Target, a PhoU domain-containing protein from Nitrospirota: MPAKTVKDIKKDIYLMLHKTQEMLDLTADAFMKSKPSKLDEAAEISKEIHRNEDDLTEALVKMAPGNSEARAMLTVPAHLEKIATSVERVIDQTRNRIREGMLFSDKAIRETDVLFKSGADIMKKAGDAIVTGSKASTDAVMVESDKMVRMAADFSTAHENRLVSGECSPKLSTTYLCILYAFEDLAWHSKETVRKMAAK

Starting binder, a nanobody: QVQLVESGGGMVQPGGSLRLSCAASGFNFSNSLLSWVRRAPGKGPEWVSTIYPGGVMTDYADSVKGRFTISRDNAKNTLYLQMNSLKPEDTALYYCAKVKGLKDTTYDYWGQGTQVTVSS

Folding the sequences together gives this model.
């Protein structure tokens, strides 16, 4: 097989980010509409992403001697895998919610929907940053990821307040908080991805 | 059912221009890699160009670089190929094709093709 180029690596990274956007959209649809088959679809995409991560890491290791751009990208496939793993945790919690018939408050449902939309937007913007290589595109991902971390913190505080007031059942707390933490991890790895891709 | 329907072919003199269209249905167009592939008389298939789902990342065969432009309209589920500075060697049946998977360079669906003939 022909040796991969840096352009080939960037094409593969772009596709992985786009597929992760699709995973998030499927998971959001499952969450909002209680459709477990959408979660199976999302899980299949995740398997494809994991296979691609192994291959890209191997390719980058072979390229890194004598290629500073490849060396700068060396850990990017691992960050992309961690993004996918974060979405898998949301998939798992969504399955649990549907299976157990958990009744999230209207506020928690809206908060979760905002996180899904923000996560999909971050994936799209990260893909744009890979293609363009611009500082503006990279900065956009950094800003939106920081915003997601702040939203997750605010939503965690709001959840605590709902527990104290009796508006939210403690039985739902682990499931909801695991979703929040997964989105925080997604945001962090998205920042690392674009930071590494922008490094010289 | 997956459907890819090419149009816009025809006869043109050397140096002329044509724009091919491909109407797509039955699959998630906006999340798919799409290619133009051509078959010249007596030859096997030749890859021409690929466009990635976001529409920004594109790639071209060396023989068409700078003359052909691939684009997509995700709202209309339509793929385009703008062909400028056409040469007799561009004469071929042009197919719209859906790329299979992330790493696979093979295609799982094709259209019927549209004929482009470049001659004096």
């Amino acid at each position: 097989m022909p040796a991969k180029t840096v352009k080939d690596i960037k094409k593969d990274i772009y596709l992985m980010l786009h597929k992760t956007q699709e995973m998030l959209d499927l998971t959001a649809d499952a969450f909002m509409k209680s459709k477990p088959s959408k979660l199976d679809e999302a899980a299949e995409i995740s398997k494809e992403i994991h296979r691609n991560e192994d291959d890209l890491t191997e390719a980058l290791v072979k390229m890194a001697p004598g290629n500073s751009e490849a060396r700068a990208m060396l850990t990017v496939p691992a960050h992309l895998e961690k993004i996918a793993t974060s979405v898998e945790r949301v998939i798992d919690q969504t399955r649990n919610r549907i299976r157990e018939g958990m009744l999230f408050s209207d506020k928690a449902i809206r908060e979760t929907d905002v996180l899904f939309k923000s996560g999909a937007d971050i994936m799209k913007k990260a893909g744009d940053a890979i293609v363009t290589g611009s500082k503006a595109s990279t900065d956009a991902v950094m800003v939106e990821s920081d915003k997601m971390v702040r939203m997750a913190a605010d939503f965690s505080t709001a959840h605590e307040n709902r527990l104290v007031s009796g508006e939210c059942s403690p039985k739902l707390s682990t499931t909801y908080l695991c979703i929040l933490y997964a989105f925080e991890d997604l945001a962090w790895h998205s920042k690392e991805t674009v930071r590494k891709m922008a490094a010289k | 059912q997956v459907q890819l329907v090419e149009s816009g072919g025809g006869m043109v003199q050397p140096g002329g221009s044509l724009r091919l269209s491909c109407a797509a249905s039955g699959f998630n167009f906006s999340n798919s890699l799409l290619s133009w592939v051509r078959r010249a008389p007596g030859k096997g298939p030749e890859w021409v160009s690929t466009i990635y789902p976001g529409g920004v990342m594109t790639d071209y065969a060396d023989s068409v670089k700078g003359r052909f432009t691939i684009s997509r309209d995700n709202a209309k589920n339509t793929l385009y190929l703008q062909m400028n500075s056409l040469k007799p060697e561009d004469t071929a049946l042009y197919y719209c094709a859906k790329v299979k998977g992330l790493k696979d360079t093979t295609y799982d669906y094709w259209g019927q093709g549209t004929q482009v003939t470049v001659s004096s």

The site lay on the target's helices, where Y14, L15, H18 and V131 offered a packing surface bordered by charged residues, including K11, K19 and E48. All three binder CDRs contacted it. Residues are numbered sequentially along each chain, not by an antibody scheme. All structures and binding outcomes described here were computed, and none was measured. Each variant was made from, and compared with, the best binder so far, termed the working design.

## Variant 1

Following mutation of L to V at position 33 in CDR1, predicted binding was reduced. Leucine had packed against target L15, and the valine variant could not be placed reliably. The shorter side chain may have reached the target poorly in this background. Leucine was retained.

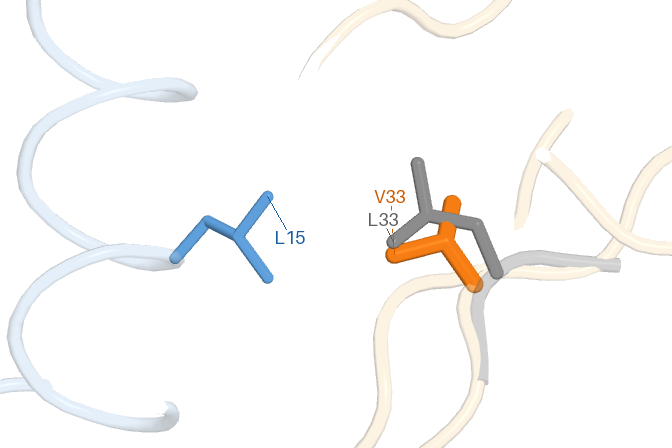
L to V at position 33 beside target L15, with the old side chain gray, the new one orange and target residues blue. In every panel, a dashed line is a polar contact in that particular model; a bond that most other predictions lack is treated as absent in the text.

## Variant 2

Binding was modelled for L to M at position 102 in CDR3, which helped. Methionine preserved leucine's packing against target L15, K19, E48 and N52 and its backbone hydrogen bond to E48, and also reached M16. Its longer, flexible chain probably fitted this patch better. The mutation was kept, although binder K65 now lay near the like-charged target K7.

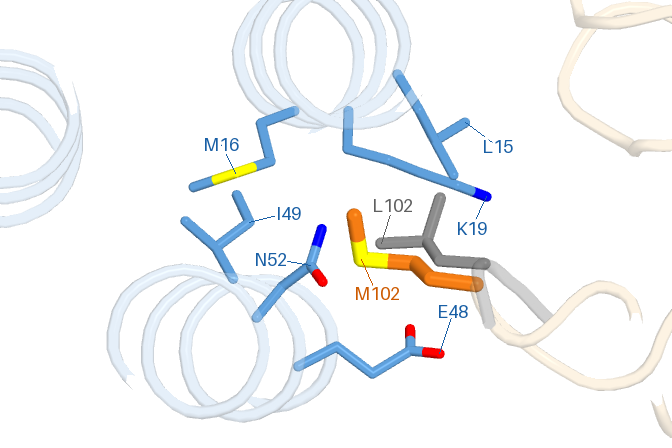
L to M at position 102, with target L15, M16, K19, E48, I49 and N52.

## Variant 3

With P to L at position 53 in CDR2, predicted binding trailed far behind that of the working design. Proline had rested against target L15 and H18, with a backbone hydrogen bond to Y14. The variant had no dependable pose, perhaps because leucine was too bulky, and was discarded.

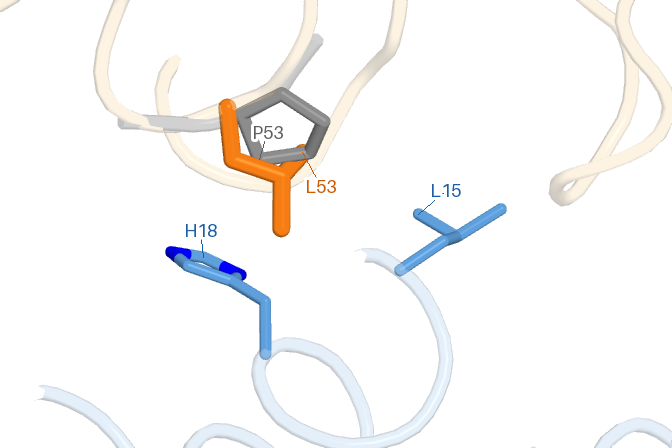
P to L at position 53, overlaid on the earlier pose, with target L15 and H18.

## Variant 4

In silico, K to S at position 100 and D to M at position 104 together raised affinity. Neither original CDR3 residue had made steady contact. S100 now grazed target K19, while M104 packed against target K11 and L15, plausibly burying more nonpolar surface, though neither mutation was tested alone.

The pose also shifted. Binder L33 gained packing against target Y14 and H18, and binder Y52 lost target K11. Binder N31 moved its backbone hydrogen bond from target K19 to H18 and left E22. Both mutations were kept.

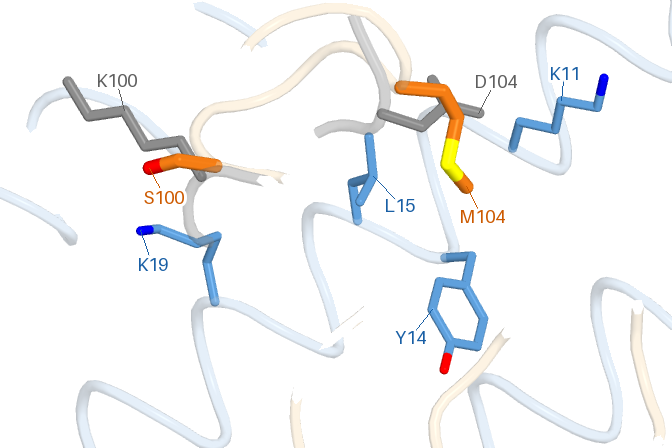
D to M at position 104 and K to S at position 100, with the old binder overlaid on the new pose beside target K11, Y14, L15 and K19.

## Variant 5

With P to A at position 53, the binder's modelled hold on the target was weaker. Both residues only brushed target Y14 and H18, but binder L33 lost its packing against target L15, suggesting an indirect cost. Proline was retained.

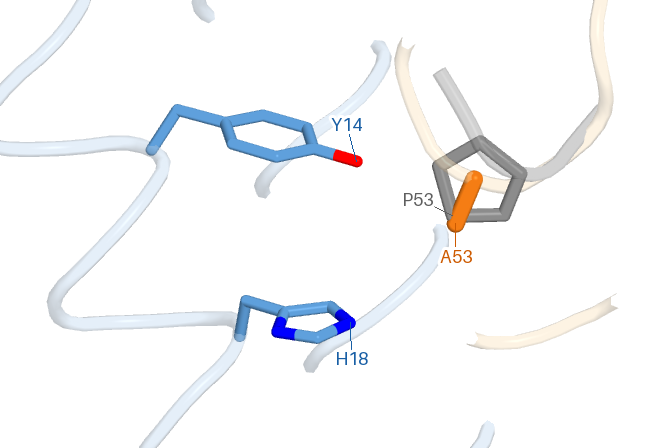
P to A at position 53, with target Y14 and H18.

## Variant 6

Relative to the working design, combining L to V at position 33, P to A at position 53 and M to A at position 57 raised predicted affinity. V33 kept contact with target Y14 and H18 but not L15, and A53 formed a backbone hydrogen bond to target Y14. A57 touched only target V131, whereas methionine had also covered D128 and T132.

Elsewhere, binder V56 reached target D128, binder V99 reached target L15, and binder K65 again approached target K7. The smaller residues may have let the loops settle together, which could explain why two individually unfavorable mutations were accommodated. All three were carried forward.

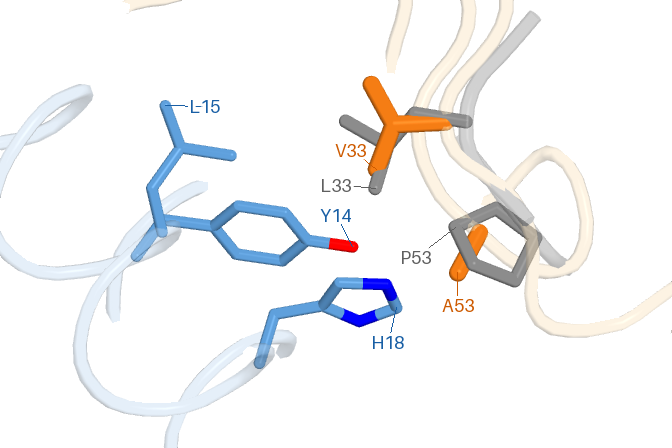
L to V at position 33 and P to A at position 53, with target Y14, L15 and H18.

## Variant 7

Following mutation of G to E at position 54 in CDR2, predicted binding was essentially unaltered. Glutamate packed against target K124, where glycine had made no steady contact, but binder K103 lost a salt bridge to target D12. These changes may have offset each other. Glycine was retained.

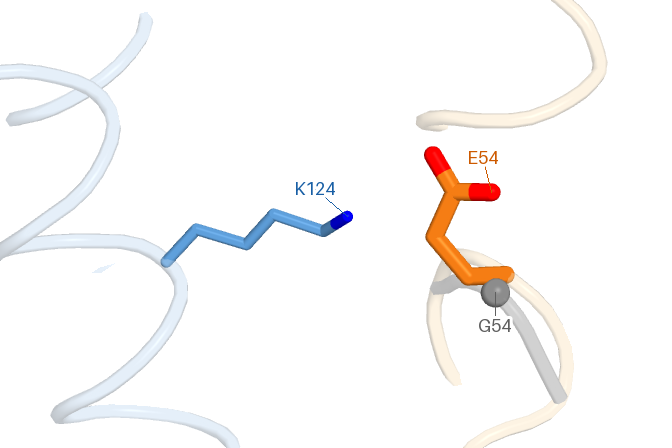
G to E at position 54, with target K124.

## Variant 8

Binding was modelled for V to L at position 33, which neither helped nor hurt appreciably. Both residues packed against target Y14 and H18, although with leucine, binder V99 lost target L15. Either aliphatic side chain appeared adequate in this background, and valine stayed.

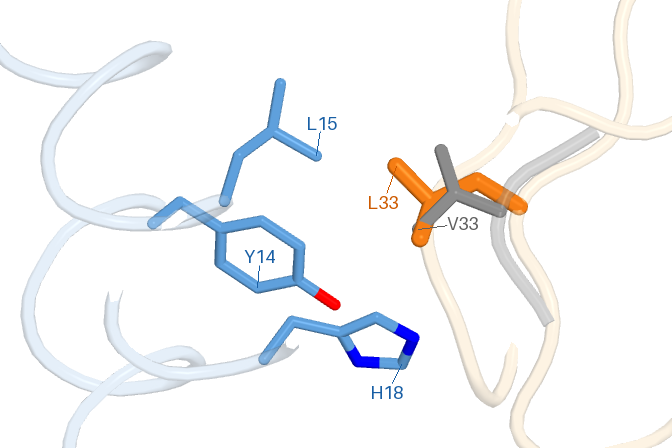
V to L at position 33, with target Y14, L15 and H18.

## Variant 9

With V to L at position 33, Y to I at position 52 and M to R at position 102, predicted binding fell far short of the working design's. No reliable pose emerged. Previously, V33 had contacted target Y14 and H18, Y52 had met target Y14 and V131, and M102 had nestled among target M16, K19, E48, I49 and N52. Since leucine alone was tolerated, losing the aromatic ring or placing a charge near target M16 and I49 was the likelier cause. None of the three was kept.

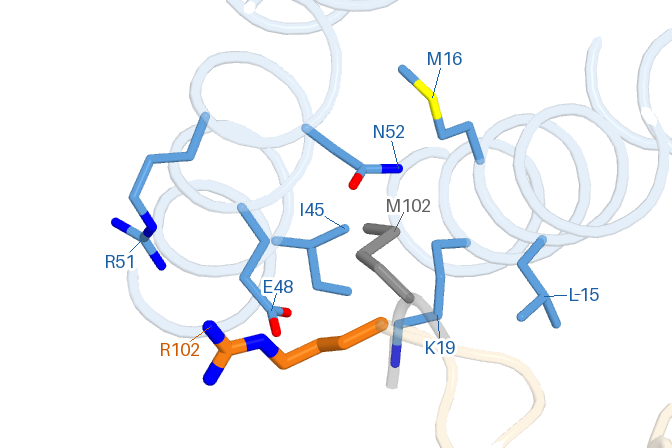
M to R at position 102, overlaid on the earlier pose, with target L15, M16, K19, I45, E48, R51 and N52.

## Variant 10

In silico, V to H at position 56 in CDR2 lowered affinity. Valine had packed against target D128, whereas histidine found no steady partner, and binder A57 lost target V131. The larger, more polar ring probably sat poorly against this helix. Valine was retained.

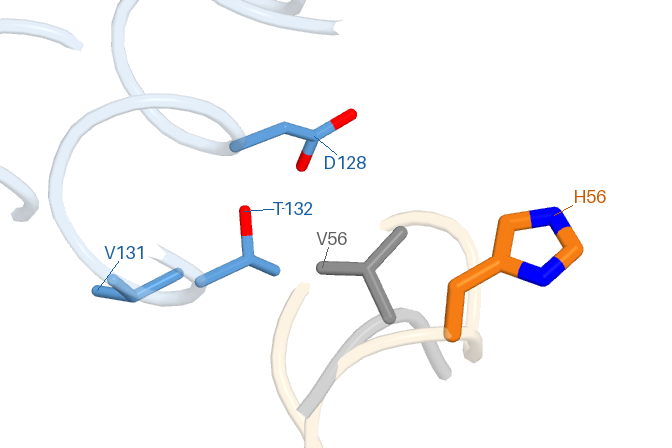
V to H at position 56, with target D128, V131 and T132.

## Variant 11

With N to D at position 31, S to G at position 100 and G to S at position 101, the binder's predicted hold was much weaker. D31 preserved the backbone hydrogen bond to target H18, but G100 lost serine's backbone bond to target K19 and only skimmed L15. S101 replaced glycine's light contacts with packing against target K19 and a hydrogen bond to E48.

Binder V56 lost target D128, and binder K103 lost both its salt bridge to target D12 and its proximity to the like-charged K4. The new contacts apparently did not repay the losses, although no single mutation could be blamed. The variant was discarded.

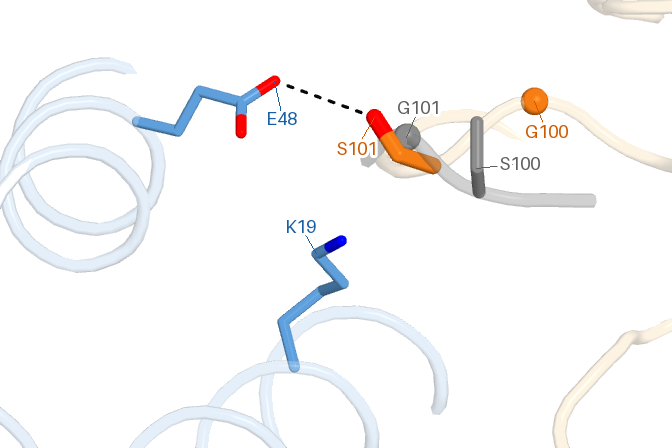
G to S at position 101 and S to G at position 100, with target K19 and E48.

## Variant 12

Against the working design, N to Q at position 31, A to Y at position 53 and K to N at position 103 together sharply lowered predicted affinity. N31 and A53 had made backbone hydrogen bonds to target H18 and Y14, respectively, and K103 had paired with target D12. The variant could not be positioned with confidence and was dropped. Crowding by tyrosine would agree with the leucine result at position 53, but was not isolated.

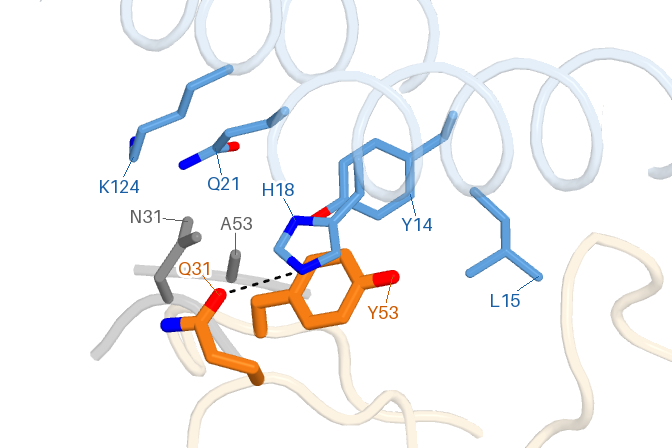
A to Y at position 53 and N to Q at position 31, overlaid on the earlier pose, with target Y14, L15, H18, Q21 and K124.

## Variant 13

Following mutation of G to M at position 101 in CDR3, predicted binding was greatly reduced. Glycine had scarcely contacted target L15 and K19, whereas methionine packed against L15 and H18 and made a backbone hydrogen bond to K19. However, binder V99 lost target L15 and binder M102 lost target M16, suggesting that the added side chain displaced its neighbors. Separating binder K65 from target K7 did not compensate, and glycine was retained.

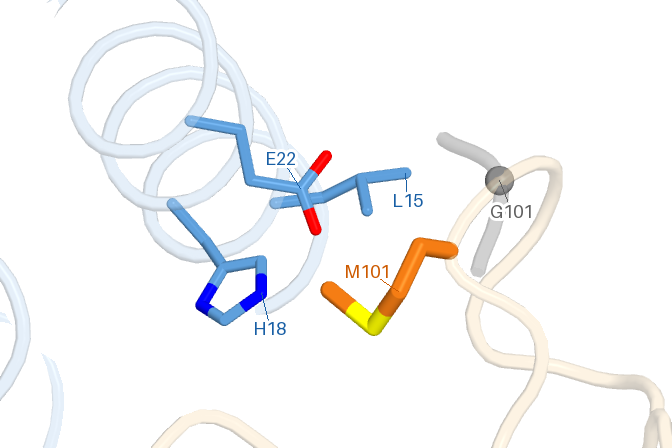
G to M at position 101, with target L15, H18 and E22.

## Variant 14

Binding was modelled for G to W at position 101, which hurt severely. Tryptophan replaced glycine's glancing contacts with packing against target K19, I45 and E48, while binder M102 lost target M16, K19 and I49. Glycine probably supplied the room or backbone flexibility needed to seat its neighbor, and it stayed.

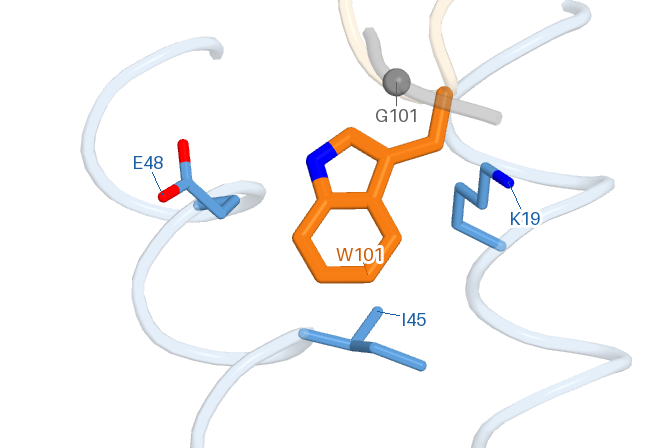
G to W at position 101, with target K19, I45 and E48.

## Variant 15

With A to M at position 57, predicted binding lagged far behind that of the working design. Methionine added target D128 and T132 to alanine's contact with V131, but binder V56 lost target D128. This reversion isolated alanine's value in the current background, possibly in letting CDR2 lie close to the helix. Alanine was retained.

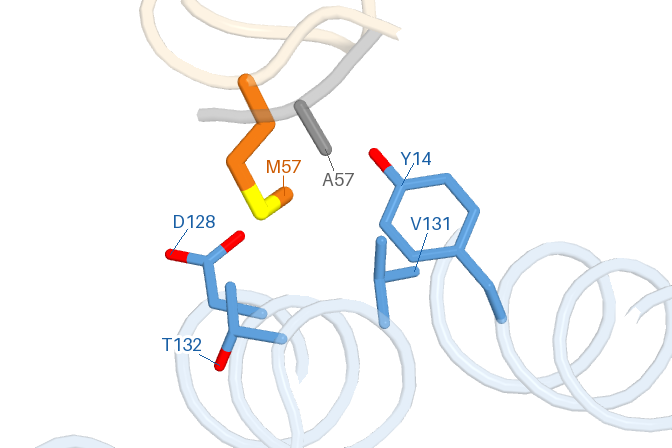
A to M at position 57, with target Y14, D128, V131 and T132.

## Variant 16

In silico, T to D at position 106 in CDR3 raised affinity. Neither residue touched the target steadily, so contacts did not explain the gain. Longer-range attraction to the site's lysines was one possibility. The mutation was kept.

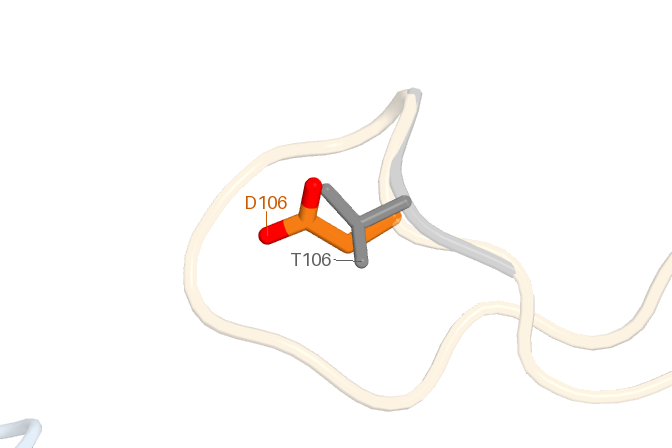
T to D at position 106, with no target residue near enough to be drawn.

## Variant 17

With M to F at position 102 and M to L at position 104, the binder's predicted hold was about unchanged. Like the methionines, F102 packed against target M16, K19, E48, I49 and N52, and L104 against target K11 and L15. Hydrophobic character seemed to matter more than exact identity for this pair. Both methionines were retained.

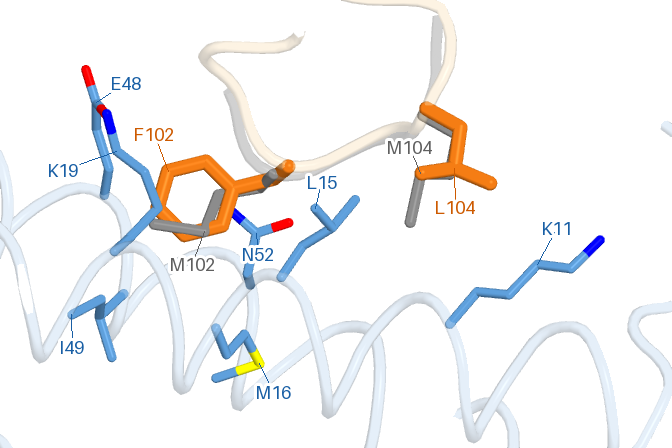
M to F at position 102 and M to L at position 104, with target K11, L15, M16, K19, E48, I49 and N52.

## Variant 18

With the working design as the baseline, D to T at position 59 in CDR2 lowered predicted affinity. Aspartate had formed salt bridges with target K7 and K11, whereas neutral threonine made no lasting contact. Lost charge pairing was the likely cause, and aspartate was retained.

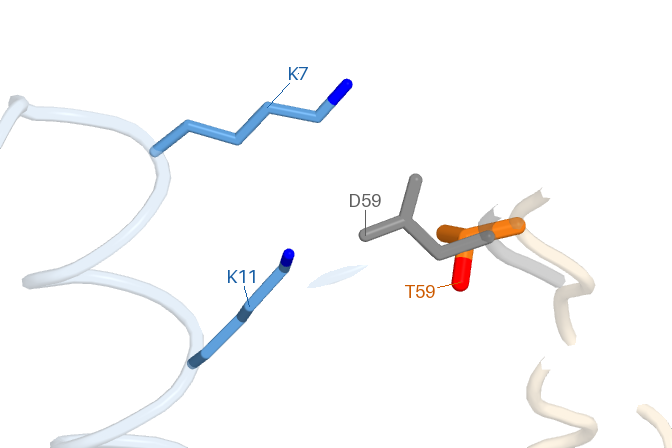
D to T at position 59, with target K7 and K11.

## Final design and target preferences

The best design overall was variant 16: QVQLVESGGGMVQPGGSLRLSCAASGFNFSNSVLSWVRRAPGKGPEWVSTIYAGGVATDYADSVKGRFTISRDNAKNTLYLQMNSLKPEDTALYYCAKVSGMKMTDYDYWGQGTQVTVSS

Its predicted binding far surpassed that of the starting nanobody, and its interface was modelled with confidence. It carried the new residues V33, A53, A57, S100, M102, M104 and D106.

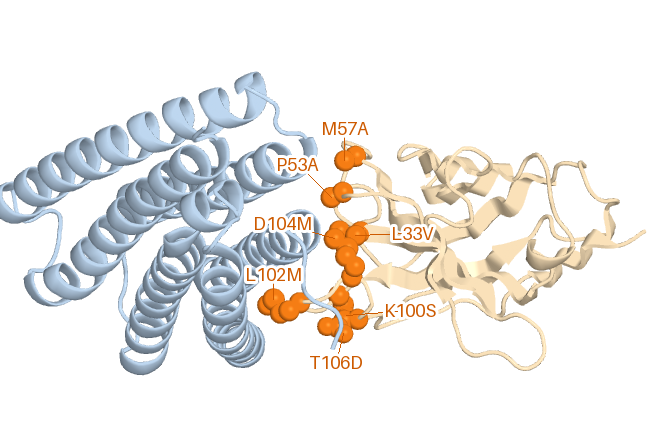
The final complex, with the target pale blue, the binder pale orange and side chains that differ from the start as orange spheres.

The predictions favored hydrophobic CDR3 side chains, with position 102 reaching target M16 and I49, and positions 99 and 104 covering target L15. Methionines served at 102 and 104, as did phenylalanine and leucine together. Around target Y14 and H18, the favored binder presented valine or leucine at 33, the Y52 ring, and backbone hydrogen bonds from N31 and A53. Binder S100 added a backbone bond to target K19. Aspartate was preferred at 59, opposite target K7 and K11, and at 106 for reasons that remained unclear.

The predictions also favored compact residues beside these contacts: glycine at 101, valine at 56, alanine at 57 and, alongside the changes at 33 and 57, alanine at 53. They argued against bulk at 53, 57 or 101, histidine at 56 and removal of the charge at 59. At 57 and 101, larger side chains made more contacts of their own while their neighbors lost packing, and predicted binding fell sharply.